A phenylalanine lies on a strand of this bacterial N-acetyltransferase, amid valines, a proline and a histidine, with a run of acidic residues to one side. That surface is the target for a 93-residue helical minibinder.

Target sequence: MSTDHPGVEVSTDEAKSRYVATLNGDPVGFAAYERSGDTIVFTHTVVDEELEGQGVGSTLIRHALDDSRLRRLTVVPECEFVVAFIEDHPEYRDLTG

Starting binder: NLSEEEKEKLYEYLMEEAMKRAKSLSRILINFMLKVEEFDLDIDRGIIVFAEAMVKERGFSPDKIYRLLRKSFPPKYFKAILEAYEIAKAIQQ

All structures and binding effects described here come from computation, not measurement.

The binder's second helix crosses target Phe30 and its neighbours, while its fourth helix and the following loop run past target Thr43, His44 and Thr45. Each candidate is made from, and compared with, the reference, meaning the best design so far.

## Candidate 1: positions 30 and 33

Two edits come together, isoleucine 30 to lysine and methionine 33 to leucine. Binder Ile30 nestles among target Pro27, Val28, Gly29, Val46, Val47 and Asp48, and Met33 rests against target Phe30. Bearing both, the binder is predicted to bind far less strongly, and no reliable complex emerges. Burying a charge in a mostly nonpolar patch is a likely cause, though the edits cannot be separated.

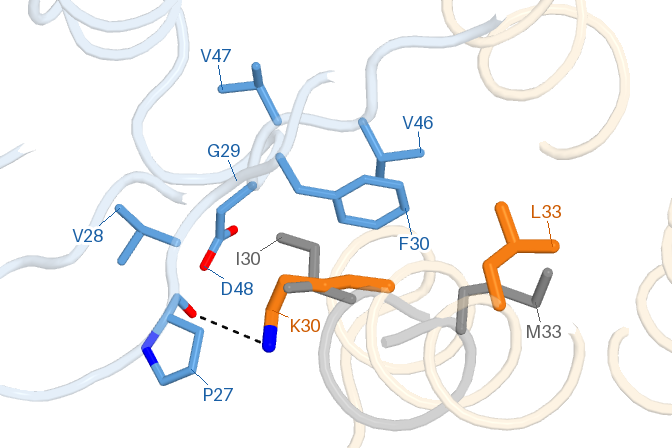
Isoleucine 30 to lysine and methionine 33 to leucine, with old side chains gray, new ones orange, and target residues including Pro27, Phe30 and Val46 blue. Throughout, dashed lines are the polar contacts of just the one model drawn; the description keeps to bonds found in a majority of the models.

## Candidate 2: position 27

Binder Arg27 touches target Val28 and forms a salt bridge with target Asp48. Changing arginine 27 to asparagine weakens predicted binding. The asparagine still meets Asp48 through a hydrogen bond, but a neutral amide probably recovers only part of what the charged pair provides.

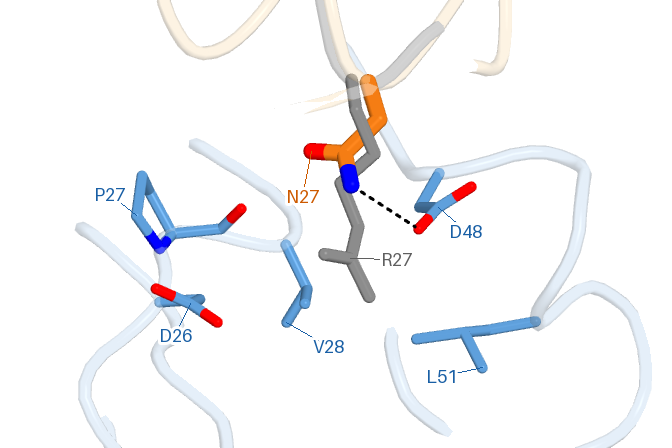
Arginine 27 to asparagine, beside target Val28 and Asp48.

## Candidate 3: position 72

This variant takes serine 72 to asparagine, where the binder's backbone hydrogen-bonds to that of target Thr45. It is modelled as the weaker binder. The backbone bond survives and the new side chain reaches target Val46, so the contacts give no clear reason for the loss.

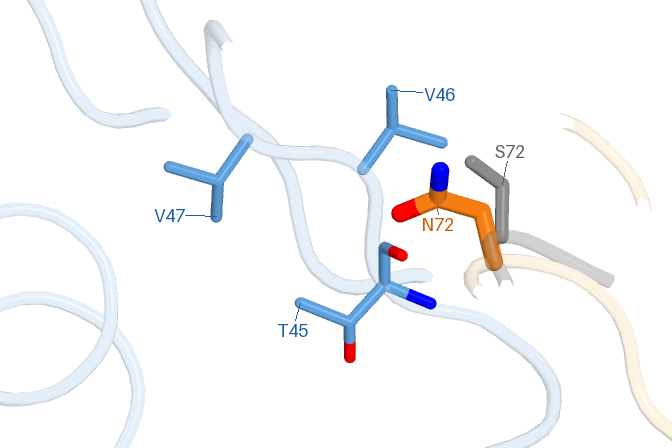
Serine 72 to asparagine, with target Thr45, Val46 and Val47.

## Candidate 4: position 64

On the fourth helix, binder Lys64 pairs with target Glu49. Changing lysine 64 to arginine is expected to leave the binder holding the target far more tightly, and this becomes the reference.

The salt bridge persists, binder Leu68 now also meets Glu49, and binder Arg21 loses its bridge to target Asp26. Arginine's longer reach and broad charged group may engage the carboxylate in a way that seats the helix better.

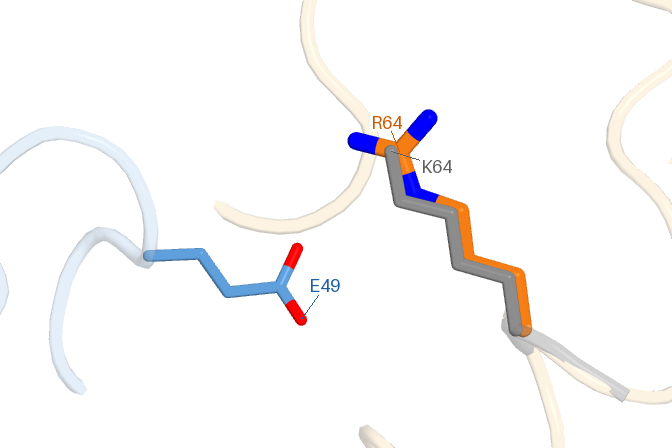
Lysine 64 to arginine, with target Glu49.

## Candidate 5: position 37

Binder Glu37 lies against target His44 and hydrogen-bonds to it. With the edit of glutamate 37 to tryptophan, affinity is predicted to fall sharply. No dependable binding arrangement is found. The bulky indole probably cannot fit where the flexible carboxylate meets the histidine.

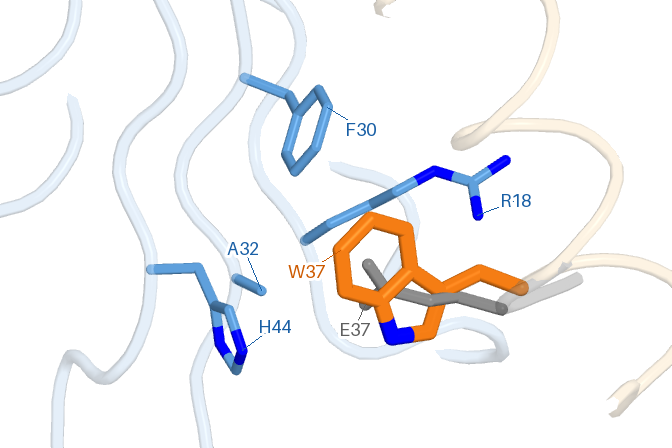
Glutamate 37 to tryptophan, near target Arg18, Phe30, Ala32 and His44.

## Candidate 6: position 37

The same partner of target His44 goes from glutamate 37 to glycine. Bearing this edit, the binder is computed to bind less strongly. Gly37 only grazes target Lys16 and Arg18, while binder Ile43 comes against His44. That contact apparently does not replace the hydrogen bond, and glycine may also loosen the helix.

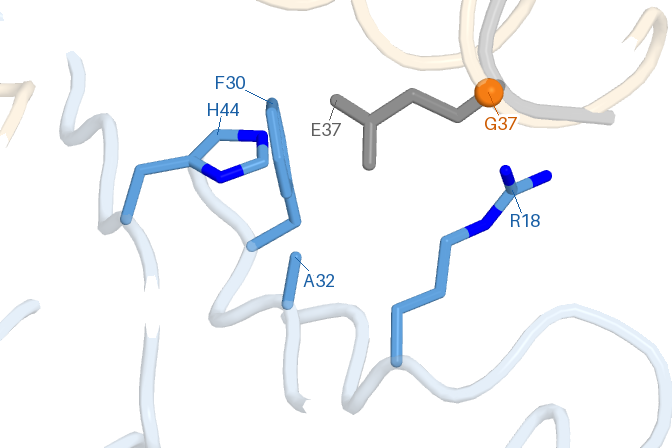
Glutamate 37 to glycine, near target Arg18, Phe30, Ala32 and His44.

## Candidate 7: position 34

Binder Leu34 fits against target Arg18, Val20, Pro27 and Phe30, and its backbone hydrogen-bonds to Arg18. Changing leucine 34 to isoleucine greatly weakens modelled binding.

Only the Pro27 and Phe30 contacts remain, and binder Glu37 stops packing against target His44. The two side chains are equal in size, so shape is the likely issue: isoleucine branches nearer the backbone and seems unable to span the patch.

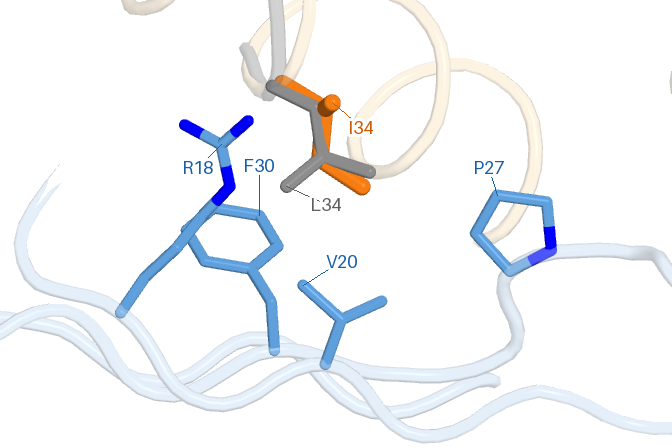
Leucine 34 to isoleucine, among target Arg18, Val20, Pro27 and Phe30.

## Candidate 8: position 33

This variant takes methionine 33 to tryptophan, at a position that leans on target Phe30. It is predicted to be much the weaker binder. Trp33 still meets Phe30, but binder Glu37 and Pro74 both lose hold of target His44. The rigid double ring probably props that part of the interface open.

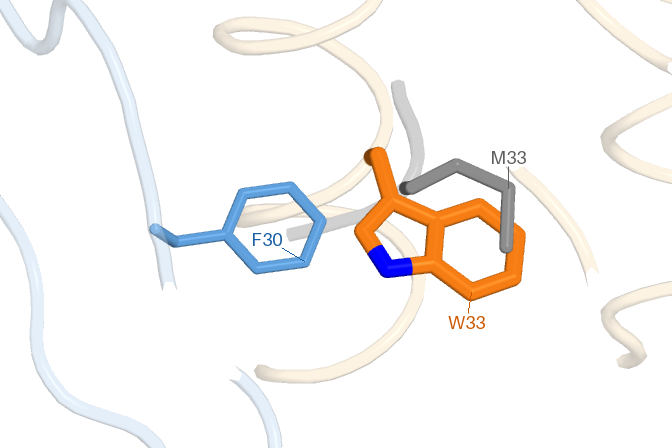
Methionine 33 to tryptophan, with target Phe30.

## Candidate 9: position 34

The edit is leucine 34 to asparagine, replacing the side chain that spans target Arg18, Val20, Pro27 and Phe30. It is expected to leave the binder attached far less tightly. The complex cannot be modelled with confidence. Asparagine branches where leucine does but is polar, which suggests that this patch needs hydrocarbon as well as the appropriate shape.

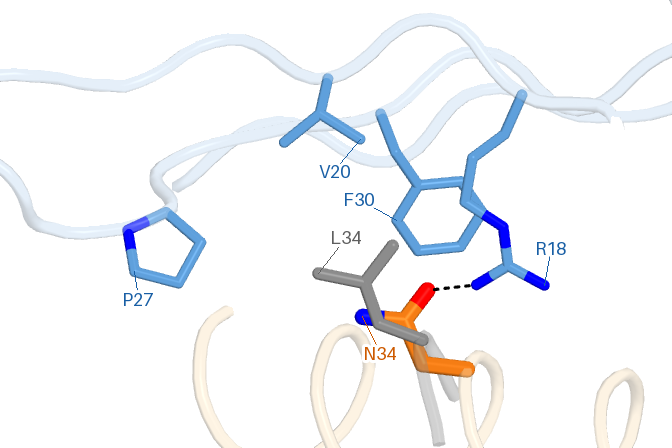
Leucine 34 to asparagine, among target Arg18, Val20, Pro27 and Phe30.

## Candidate 10: position 33

Binder Met33 has target Phe30 as its only partner. On changing methionine 33 to tyrosine, computed affinity drops steeply. Tyr33 keeps Phe30 and both touches and hydrogen-bonds to target His44, while binder Glu37 loses those same interactions. Like tryptophan, the aromatic ring appears to displace a better partner for the histidine.

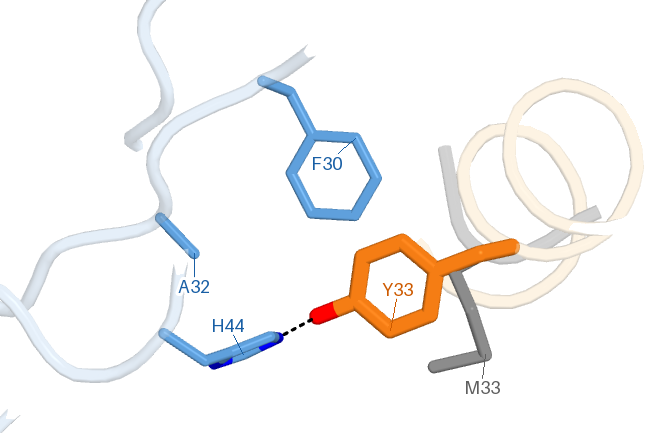
Methionine 33 to tyrosine, with target Phe30, Ala32 and His44.

## Candidate 11: position 27

The edit is arginine 27 to isoleucine, at the salt bridge with target Asp48. Bearing it, the binder is predicted to bind much less strongly. Ile27 touches target Val28 and Asp48 but offers the carboxylate no polar partner. Its branching next to the backbone, which suits helices less well, may add to the cost.

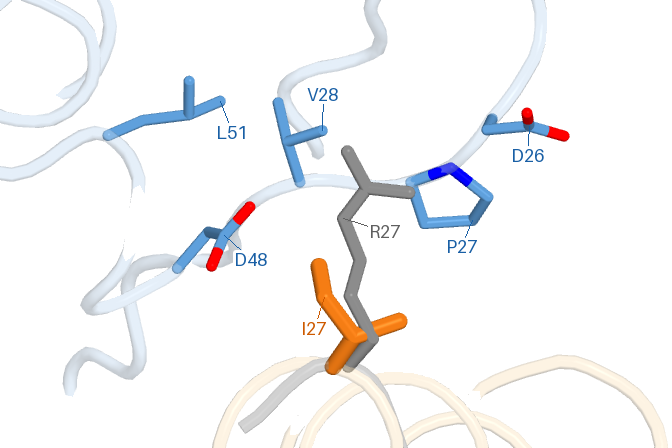
Arginine 27 to isoleucine, beside target Val28 and Asp48.

## Candidate 12: positions 27 and 30

Here arginine 27 to tyrosine accompanies isoleucine 30 to phenylalanine. Binder Arg27 pairs with target Asp48, and Ile30 sits between the target strands bearing Gly29 and Val46. Together the edits greatly weaken predicted binding, and no trustworthy complex results. Phenylalanine may be too large for so enclosed a position, but neither edit is tested alone.

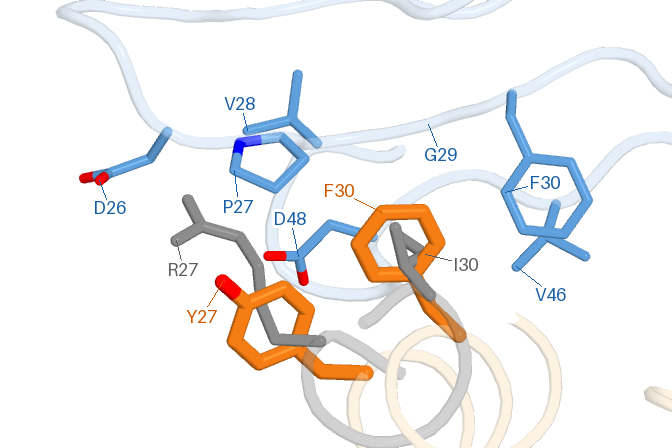
Arginine 27 to tyrosine and isoleucine 30 to phenylalanine, near target Pro27, Gly29, Val46 and Asp48.

## Candidate 13: position 73

This variant takes phenylalanine 73 to isoleucine, in the binder loop that rests on target His44. It is modelled as by far the weaker binder, with no convincing placement on the target. A flat ring probably supports the histidine, or the loop itself, in a way that a shorter branched chain cannot.

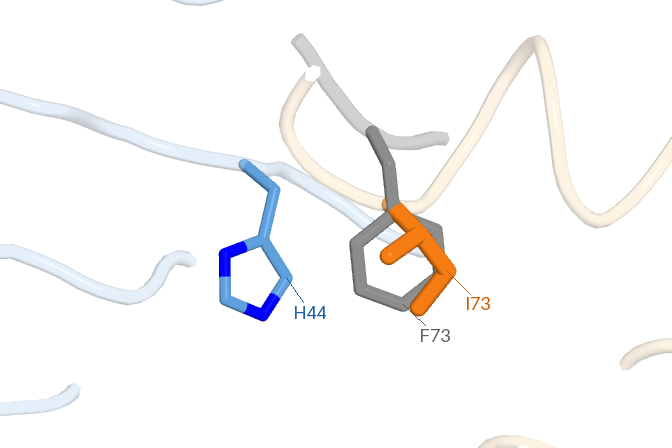
Phenylalanine 73 to isoleucine, with target His44.

## Candidate 14: position 24

Binder Ser24, in the loop before the second helix, only brushes target Asp48 and Glu50. Changing serine 24 to aspartate is expected to leave the binder holding more tightly, and the edit joins Arg64 in the reference.

Asp24 lies against Glu50, putting a negative charge near both target acids, so the contacts do not explain the gain. One possibility is that aspartate stabilizes the start of the helix, as it often does.

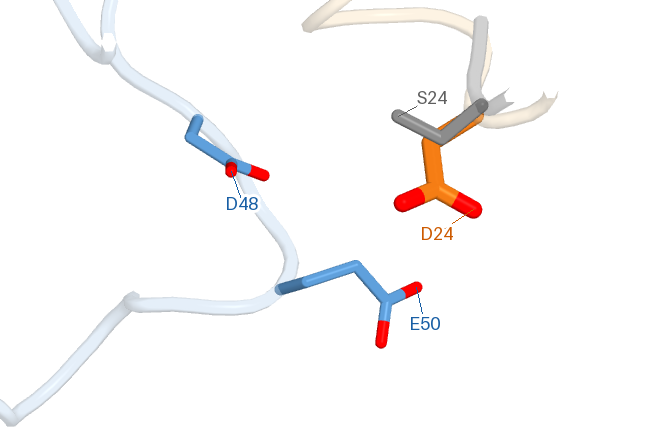
Serine 24 to aspartate, near target Asp48 and Glu50.

## Candidate 15: positions 27 and 74

The edits are arginine 27 to leucine and proline 74 to glycine. Binder Arg27 touches target Val28 and pairs with Asp48, while binder Pro74 contacts target Thr43, His44 and Glu78. With both edits, affinity is predicted to increase, and both are carried forward.

Leu27 touches Asp48 without a salt bridge, and Gly74 makes a backbone-to-backbone hydrogen bond with Thr43. Binder Asp40 now pairs with target Lys16, binder Lys71 reaches target Phe81, and binder Pro75 meets Glu78. Binder Ser26 loses its hydrogen bond to Asp48, and Asp24 its packing against target Glu50.

Glycine has the backbone NH that proline lacks, so a better-seated loop may outweigh the lost salt bridge. Neither edit is isolated, however, and the gain belongs to the pair.

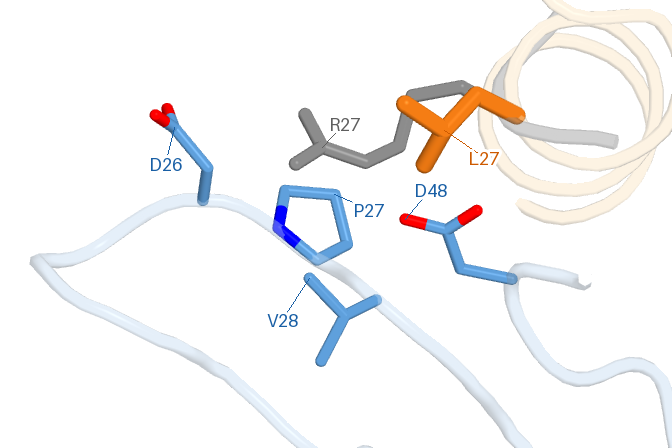
Arginine 27 to leucine, beside target Val28 and Asp48.

## Candidate 16: position 64

The edit is arginine 64 to tyrosine, at the salt bridge with target Glu49. Bearing it, the binder is computed to bind about as strongly, and the reference keeps arginine. Tyr64 lies against Glu49 and hydrogen-bonds to it. Since tyrosine matches arginine and lysine trails it, reach and bonding geometry seem to matter more than charge.

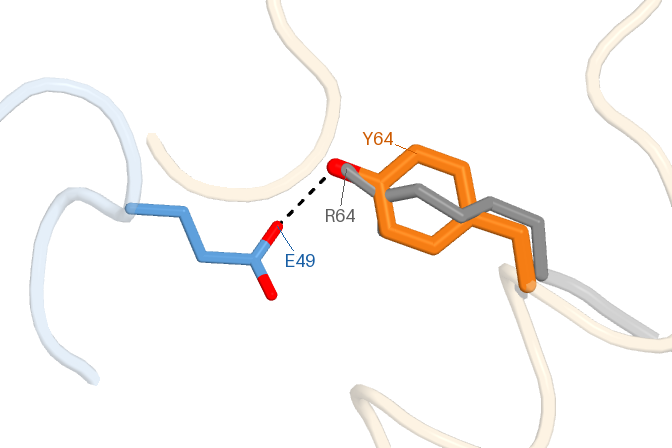
Arginine 64 to tyrosine, with target Glu49.

## Candidate 17: positions 7 and 39

Lysine 7 to arginine comes with phenylalanine 39 to tyrosine, and neither original residue touches the target consistently. The pair leaves predicted binding about as it is and is not kept. The new side chains make no lasting contact either, which probably explains why these conservative edits matter little.

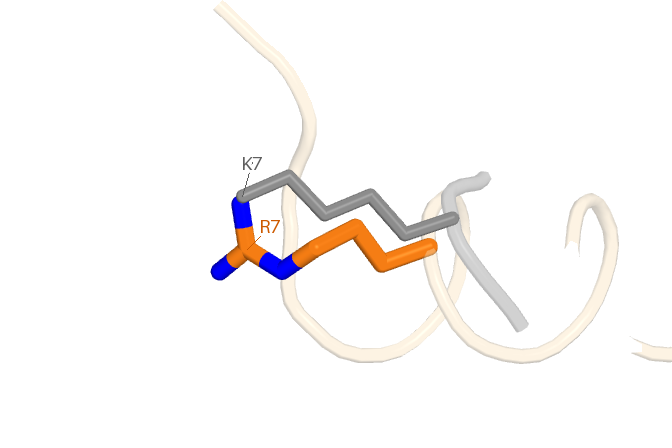
Lysine 7 to arginine, with no target residue near enough to draw.

## Candidate 18: position 71

This variant takes lysine 71 to glutamate, where the lysine bridges to target Glu49 and Glu52 and touches Phe81. It is modelled as neither clearly stronger nor weaker, so the reference stands.

Glu71 only skims target Thr45, Glu80 and Phe81, and binder Asp24 regains its contact with target Glu50. The lysine's salt bridges apparently contribute little net strength, perhaps because water competes for those charges.

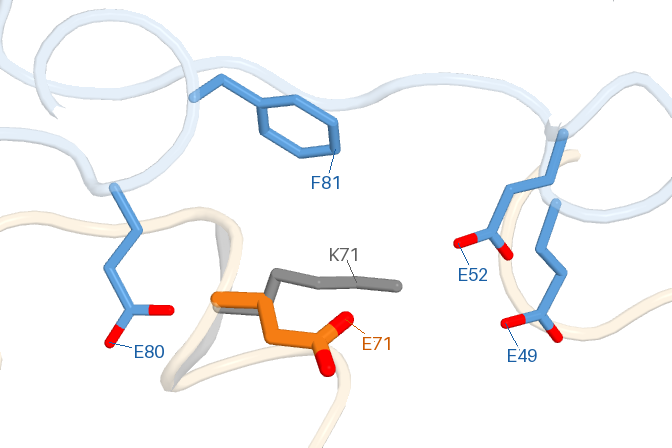
Lysine 71 to glutamate, near target Glu49, Glu52, Glu80 and Phe81.

## Candidate 19: position 72

Binder Ser72 shares a backbone hydrogen bond with target Thr45 and, in this reference, touches target Val46. On changing serine 72 to arginine, affinity is expected to decrease.

Arg72 keeps the backbone bond, lies against target Thr45, Val46 and Phe81, and pairs with target Glu52. Binder Lys71 loses its salt bridges and its Phe81 contact, though the previous candidate suggests that this costs little. As asparagine also fares worse here, a small side chain may simply fit best where the backbones meet.

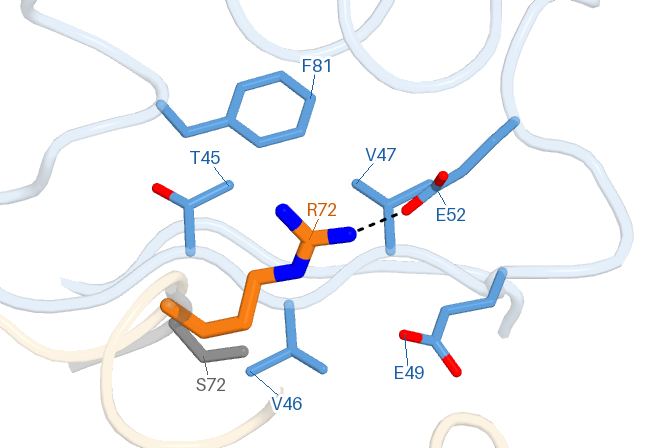
Serine 72 to arginine, with target Thr45, Val46, Glu52 and Phe81.

## The resulting design

Candidate 15 is the best overall and is predicted to bind far more strongly than the start. It carries serine 24 to aspartate, arginine 27 to leucine, lysine 64 to arginine and proline 74 to glycine.

Final sequence: NLSEEEKEKLYEYLMEEAMKRAKDLSLILINFMLKVEEFDLDIDRGIIVFAEAMVKERGFSPDRIYRLLRKSFGPKYFKAILEAYEIAKAIQQ

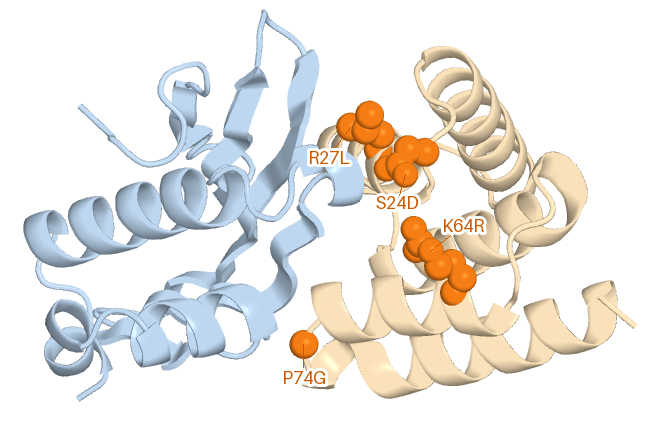
The whole final complex, with the target pale blue, the binder pale orange, and side chains that differ from the start as orange spheres.

## What this target wants

The predictions favor a closely fitted nonpolar face on the binder's second helix: Ile30 between the target strands, flexible Met33 on target Phe30, and Leu34 reaching from target Arg18 to Pro27. Aromatic rings at 33, and isoleucine or asparagine at 34, are strongly disfavored. Charge or bulk at 30 also looks risky, although both appear only alongside other edits.

Around target His44, the predictions favor a hydrogen-bonding glutamate at binder position 37 and an aromatic ring at 73. Small residues suit the backbone pairing with target Thr45 and Thr43: serine at 72, and glycine at 74 when accompanied by leucine at 27. Replacing binder Arg27 alone with asparagine or isoleucine lowers predicted affinity.

At the acidic edge, the modelled preference is for a long hydrogen-bond donor at binder position 64, either arginine or tyrosine, and for aspartate at 24, while 71 accepts either charge. The predictions give no support to adding positive charge merely because the target is acidic, or to enlarging a side chain for extra contacts at the expense of those around target His44.